Tuning a minibinder against a ribosomal-protein-alanine N-acetyltransferase

Our target is a ribosomal-protein-alanine N-acetyltransferase from Alteromonadaceae. The site includes its exposed Val59 and Leu60, the acidic Asp61, Glu62 and Glu102, and the aromatic Trp27 and Tyr128. Every structure and binding outcome here is a prediction, with no measurement behind it.

The target sequence: MVVISAFNEADIAEAYRIFKTSRPNPWTYSTFEKSALNDFSLVAKENNNIVGYVLLSSVLDESTIEDITVDTQHRNKGIARKLMEASFDLAGKMQQQSIFLEVRFSNNAAINLYRSVGFELIGERKNYYDTAVAIDSTTQATQKNAPAAPRENAYVMKKVL

The starting binder, 64 residues long: QLYFNASPEDVDDEQIEELRKQLKEFKERNEGGGEEARRAIERAKAQIREYIKYARKNGFSADQ

In silico complex, binder last:
Amino acid sequence: MVVISAFNEADIAEAYRIFKTSRPNPWTYSTFEKSALNDFSLVAKENNNIVGYVLLSSVLDESTIEDITVDTQHRNKGIARKLMEASFDLAGKMQQQSIFLEVRFSNNAAINLYRSVGFELIGERKNYYDTAVAIDSTTQATQKNAPAAPRENAYVMKKVL
Amino acid sequence: QLYFNASPEDVDDEQIEELRKQLKEFKERNEGGGEEARRAIERAKAQIREYIKYARKNGFSADQ
Repeated sequence: MVVISAFNEADIAEAYRIFKTSRPNPWTYSTFEKSALNDFSLVAKENNNIVGYVLLSSVLDESTIEDITVDTQHRNKGIARKLMEASFDLAGKMQQQSIFLEVRFSNNAAINLYRSVGFELIGERKNYYDTAVAIDSTTQATQKNAPAAPRENAYVMKKVL
Repeated sequence: QLYFNASPEDVDDEQIEELRKQLKEFKERNEGGGEEARRAIERAKAQIREYIKYARKNGFSADQ
């Protein structure tokens, strides 16, 4: 059974491991900790193990999903949807009017999921995401001397609460 | 008037929090305000979102 709640300080190290191992250029531990320990961010646990999380920020009545990640071994169990639905409920109780996110335009599965929970495309950011090319080379995620890979555009999506 | 002209790389978390407070105060002073006030509030929200994203994308701003 997946339980979703606010982060405790004890959760940060385990959640950061998931964050760090899920991307080539992770935020620092301190930056992650600040994002996790706010009024909006949520963690998902199964048998007291962290299986995913969603990090949010806010400006006035508008929130933004800064990161949503499910541990690789627990994907395809609806955890991302549960995290988003819990964040919509919490954001509504915190009197937020809308939630924003950015998503790689090539990530059709995520885009379809976001549309199914009420996000709509509202714009685009050019050259926002680093490409996955260096990650696909396994142990050589980034090299200073490698030719610059084209950055991928992001869609900006919004859900009205 | 709301205007933020700092580059995102020069804005830290404390400055972001101050900008949030300034925006909230401006909105309260201009409740029922005209179209210009609404546009200023929308621009400020977008600017602060960009400051937050830059800080997160690059760690915190001190890691330039």

The binder meets the site with two helices, followed by a tail. Each mutant changes the best binder so far, which we call the incumbent.

We begin with R20K+S61P. Binder Arg20 hydrogen-bonds to the backbone of target Ser58, while Ser61 has no lasting contact. The pair may render the binder more potent, and becomes the incumbent. Lysine keeps the hydrogen bond, proline gains no partner, and the binder resettles, its Lys57 leaving target Tyr128. Proline might stiffen the tail, but the contacts don't explain the gain.

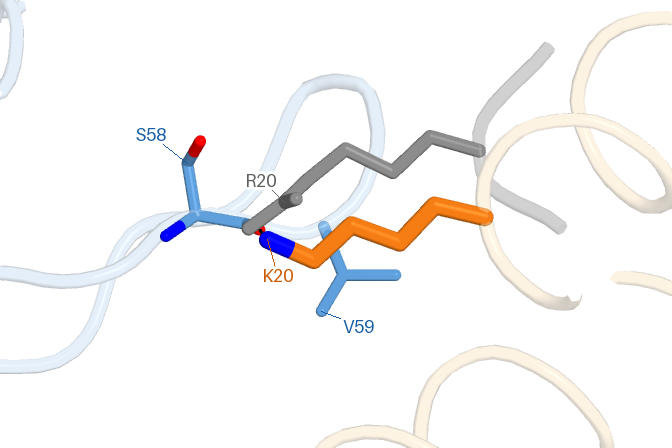
R20K, with the old side chain in gray, the new in orange, and target Ser58 and Val59 in blue. Throughout, dashed lines are the polar contacts of just the one model drawn; some don't hold up in repeat predictions, and the text doesn't count them.

Next is K45R+K57D. Binder Lys45 lies across target Val59 and Leu60 and forms salt bridges with Asp61 and Glu62; Lys57 is now free. The thing to know about this pair is that it weakens the predicted interaction. Arginine keeps those contacts and aspartate makes none, but binder Arg49 slips off target Phe100. Either change could be responsible.

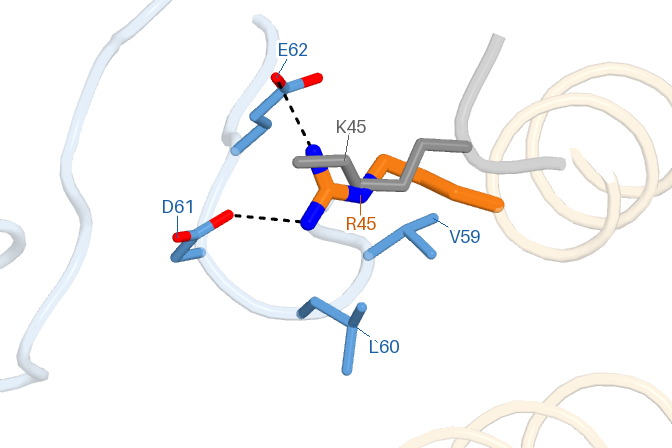
K45R beside target Val59, Leu60, Asp61 and Glu62.

In D13E+R56E+P61G, binder Asp13 starts out paired with target Lys34, Arg56 rests against target Trp27 and Thr31, and Pro61 is free. When these changes are introduced, predicted binding is greatly weakened. Glu13 keeps the salt bridge, but Glu56 lands beside target Glu66. Repulsion is a plausible cause, and glycine may also loosen the tail.

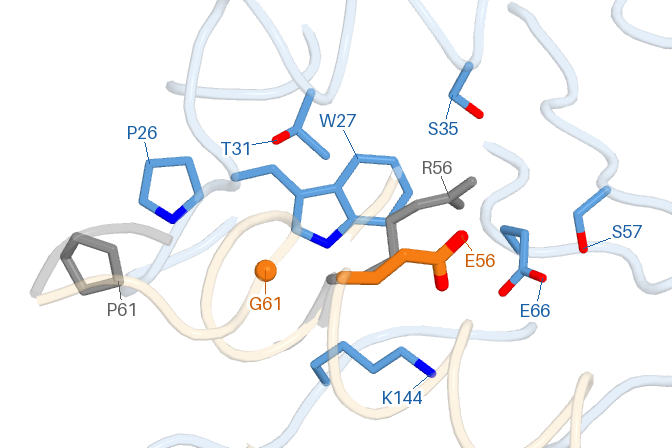
R56E and P61G near target Trp27, Thr31 and Glu66.

K45A+I52M+F60S replaces the binder's salt-bridging Lys45, its Ile52 against target Ser57, and its Phe60 against target Asn25. This may render the binder less potent. Alanine loses the bridges, methionine only grazes the target, and serine lets go, so the cost may be shared.

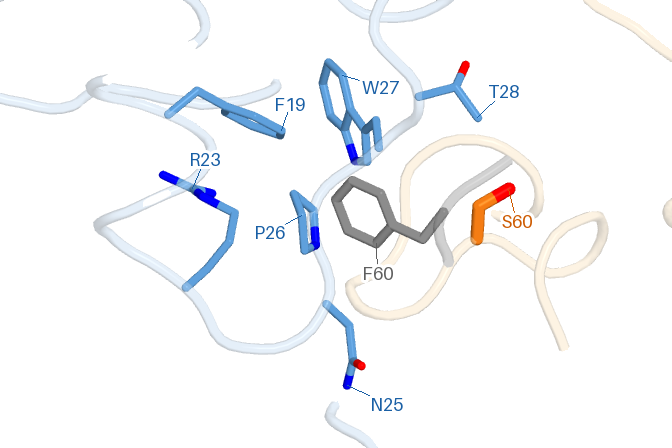
F60S near target Asn25, Pro26 and Trp27.

E50D shortens a binder side chain that pairs with target Arg125 but sits near target Glu102. We find that it leaves the predicted interaction alone. Aspartate keeps the bridge and avoids the like charge, so either acid seems to serve.

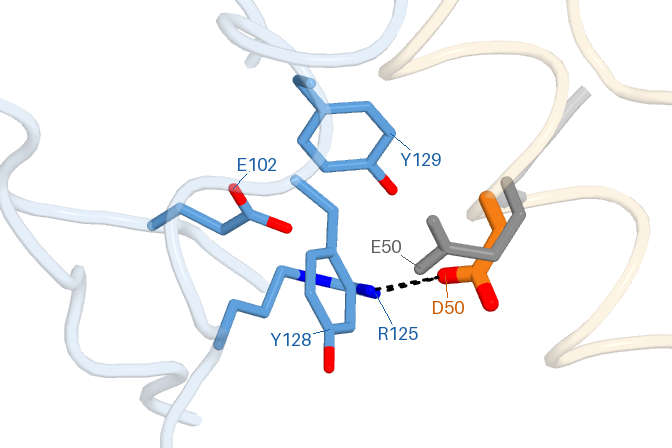
E50D with target Glu102 and Arg125.

Now take I41V+K53R+K57L. Binder Ile41 brushes target Leu60, Lys53 brushes target Glu102, and Lys57 is free. With these changes, predicted binding is essentially unchanged. Arg53 pairs with target Glu102 and hydrogen-bonds to Tyr128, which the new leucine also meets. But Arg53 nears the positive target Arg125, and binder Asp13 loses its bridge, so gains and losses may cancel.

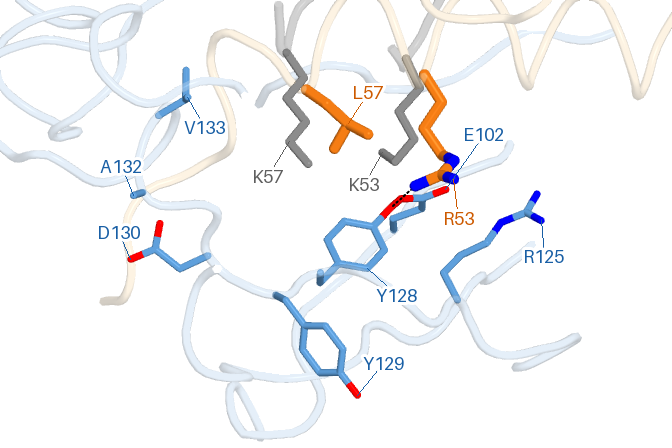
K53R and K57L near target Glu102, Arg125 and Tyr128.

K20I+I52L alters the binder residues that hydrogen-bond to target Ser58 and lean on target Ser57. It may render the binder less potent. Both replacements make only glancing contact. Isoleucine's side chain cannot donate a hydrogen bond, and leucine's different branching may fit less snugly.

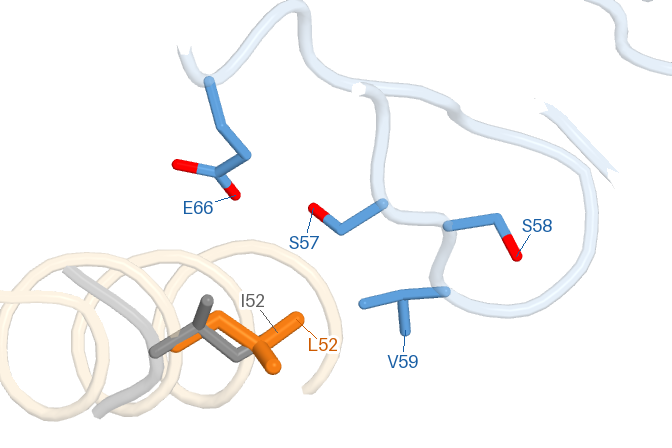
I52L beside target Ser57, Val59 and Glu66.

In K20R+E31P+K53P, binder Lys20 again starts on target Ser58, Glu31 is a free loop residue, and Lys53 skims target Glu102. The combination weakens the modelled interaction. Arginine keeps the hydrogen bond and Pro53 meets target Tyr128, but the bridges from binder Asp13 and Glu50 go, as does Ile52's contact. Proline within the second helix probably distorts it.

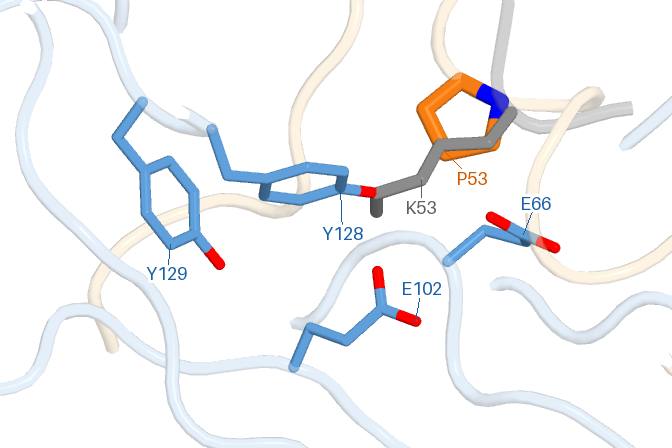
K53P near target Glu102 and Tyr128.

Q64N shortens the binder's terminal residue, which has no stable partner. When it is introduced, predicted binding is essentially unchanged. Yet asparagine hydrogen-bonds to the backbone of target Ile68 and Glu102, and binder Pro61 reaches target Tyr129. Perhaps pinning a flexible tail costs as much as it earns.

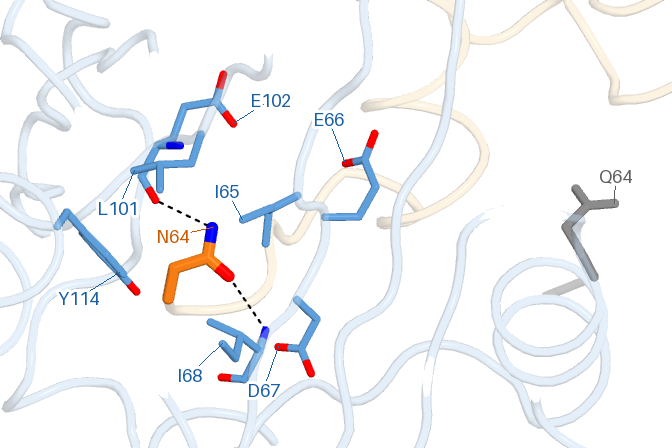
Q64N near target Ile68 and Glu102, with the old binder overlaid on the new pose.

K57F+N58G+F60E changes the binder's unengaged Lys57 and Asn58, along with Phe60 on target Asn25. The mutant may be equally potent. None of the new residues holds on to the target, which suggests that the Asn25 contact is dispensable.

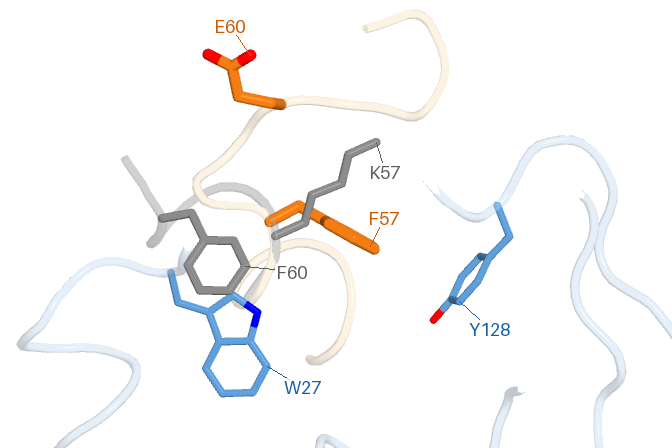
F60E and K57F near target Trp27 and Tyr128, with the old binder overlaid on the new pose.

N58S changes that free asparagine by itself. It leaves the predicted interaction where it was. Serine reaches target Asn25, apparently too modest a contact to matter.

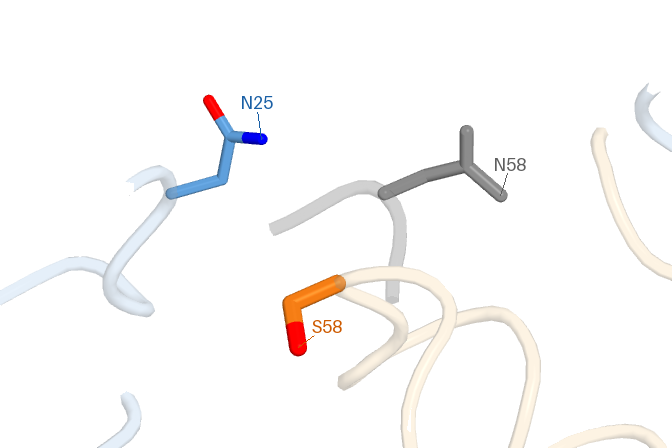
N58S beside target Asn25, with the old binder overlaid on the new pose.

K57R+F60Y returns to the binder's free Lys57 and to Phe60 on target Asn25. Here, computed binding is essentially unchanged. Arginine grazes target Trp27 and Tyr129, and tyrosine lies against target Arg151, seemingly an even trade.

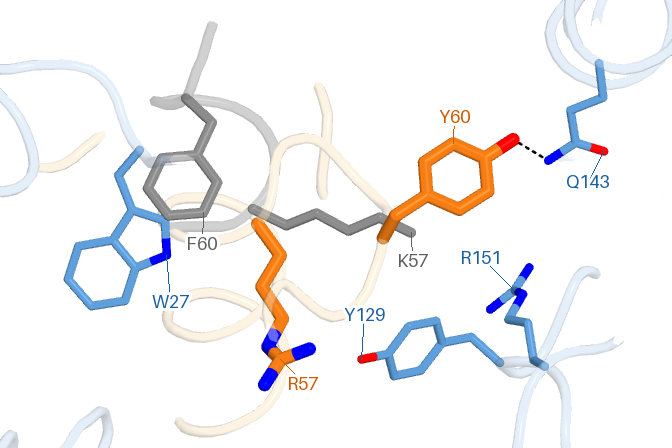
F60Y and K57R near target Trp27, Tyr129 and Arg151, with the old binder overlaid on the new pose.

K57F+F60K+Q64N starts from those same residues plus the unattached Gln64. It may render the binder more potent, and becomes the incumbent. Binder Phe57 now covers target Trp27, Thr31 and Glu66, while Arg56 leaves Trp27. Lys60 makes a backbone hydrogen bond with that tryptophan, Asn64 bonds to target Ile65, Ile68, Glu102 and Tyr114, and Pro61 settles against target Tyr128 and Tyr129. Neither Q64N alone nor K57F in other company helped, so the changes may cooperate in seating the tail, though F60K is never tested separately.

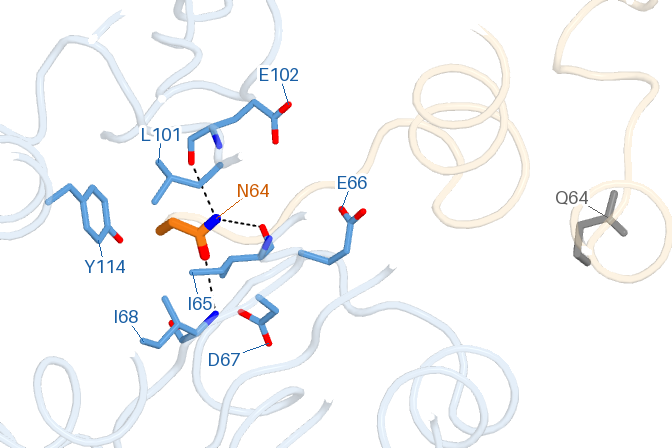
Q64N among target Ile65, Ile68, Glu102 and Tyr114, with the old binder overlaid on the new pose.

Consider K24S+K53R+Y54E. Binder Lys24 rests on target Leu60, Lys53 now bridges to target Glu66 and Glu102, and Tyr54 lies against target Tyr128. This set weakens the predicted interaction. Serine scarcely reaches Leu60, arginine loses Glu66 and approaches target Arg125, and glutamate gives up the aromatic contact. Any of these could contribute.

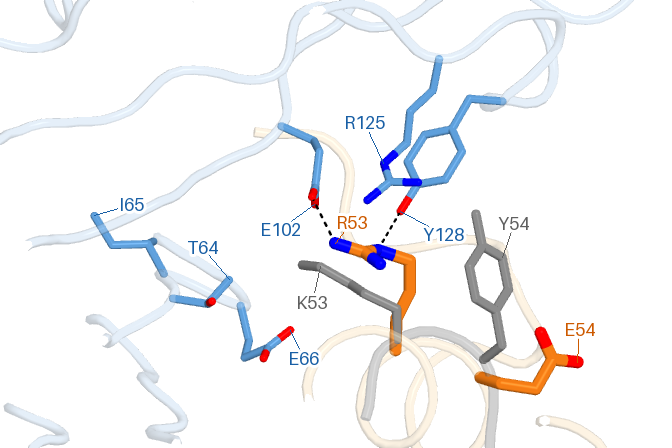
K53R and Y54E near target Glu66, Glu102, Arg125 and Tyr128.

K27A trims a binder lysine that leans on target Leu60. When it is introduced, predicted binding is improved, and we carry it forward. Alanine still touches Leu60, so the contacts offer no explanation. It may favor the helix, or spare a flexible, charged side chain from lying against a hydrophobic one.

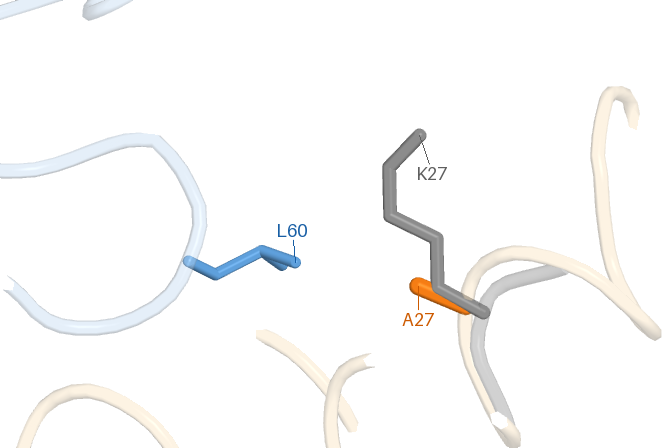
K27A beside target Leu60.

K24R changes another binder lysine on target Leu60. The mutant may be equally potent. Arginine keeps the contact, presumably because both side chains offer a long aliphatic stem.

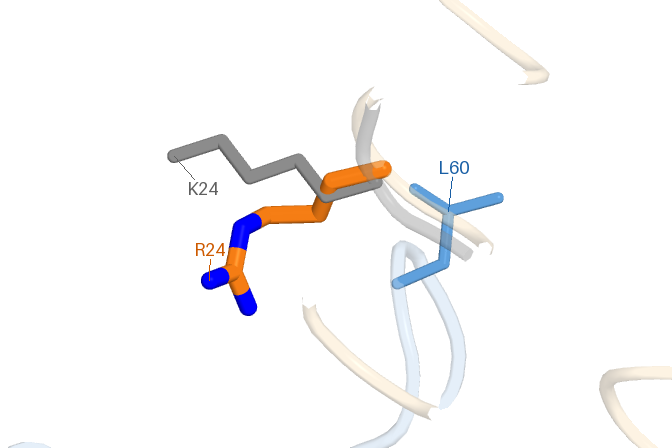
K24R beside target Leu60.

In L23I+R49L, binder Leu23 starts against target Leu60, while Arg49 pairs with target Glu62 and lies on Phe100. The pair greatly weakens the predicted interaction. Isoleucine keeps Leu60 and adds target Val59, but Leu49 loses both of arginine's partners and only brushes target Thr64. Binder Lys60 also loses its hydrogen bond. The missing arginine is the likelier cause, although it is not isolated.

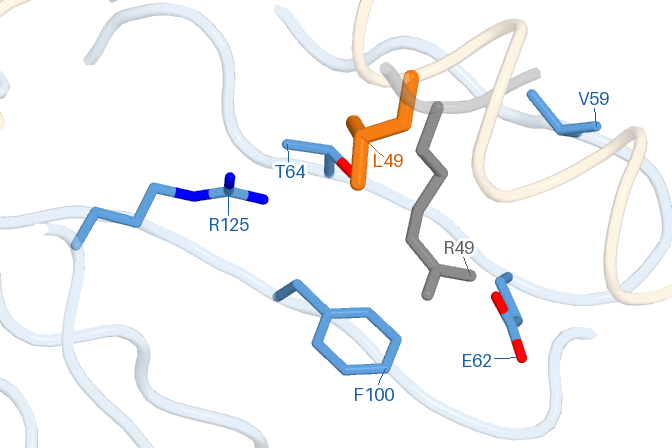
R49L near target Glu62, Thr64 and Phe100.

K45L alone replaces the binder lysine that spans target Val59 and Leu60 and pairs with Asp61 and Glu62. With this change, predicted binding is weakened. Leucine keeps the packing but loses the salt bridges, so charge appears to matter here. Arginine's earlier showing, alongside K57D, cautions that charge may not be enough.

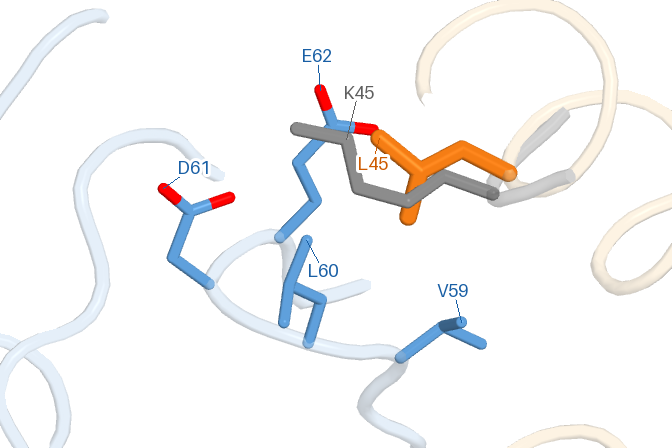
K45L beside target Val59, Leu60, Asp61 and Glu62.

L23F enlarges the binder leucine against target Leu60. It may render the binder less potent. The ring keeps that contact, but binder Lys24 comes off Leu60, Lys20 loses its hydrogen bond, and Asp13 its bridge. Despite fresh contacts with target Val59, the extra bulk seems to displace the first helix.

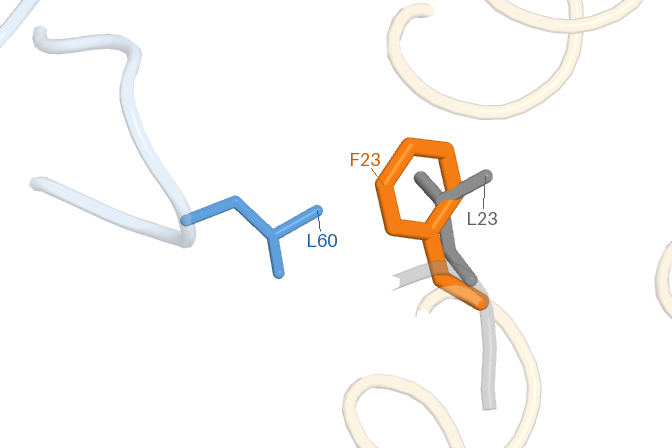
L23F beside target Leu60, with the old binder overlaid on the new pose.

The best design therefore carries R20K+K27A+K57F+F60K+S61P+Q64N. It is predicted to bind far better than the start, and its interface is modelled with confidence.

Its sequence: QLYFNASPEDVDDEQIEELKKQLKEFAERNEGGGEEARRAIERAKAQIREYIKYARFNGKPADN

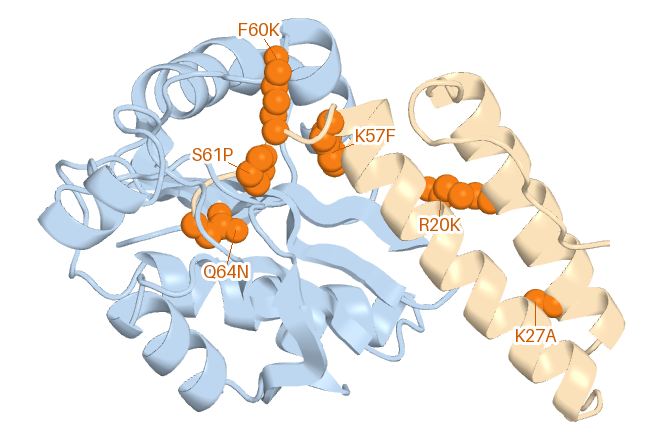
The final complex, with the target pale blue, the binder pale orange, and side chains that differ from the start as orange spheres.

So what does this target want? Around its Val59 and Leu60, the predictions favor a close fit: binder leucine at 23, alanine at 27, lysine or arginine at 24, and isoleucine at 48. Nearby, they favor a hydrogen-bond donor at 20 for target Ser58, and isoleucine at 52 against target Ser57.

Facing the target's Asp61, Glu62, Glu66 and Glu102, they favor binder Lys45, Arg49 and Lys53, while either acid at 50 can answer target Arg125. Toward the tail, they favor binder Tyr54 and Pro61 against target Tyr128, Phe57 and Lys60 at target Trp27, and Asn64 at target Ile68, best understood as a set.

They argue against extra bulk at binder position 23 and against losing the charge at 45. Less firmly, because these changes came with others, they also discourage a hydrophobic replacement for Arg49, a proline inside the second helix, and an acid at 56 facing target Glu66.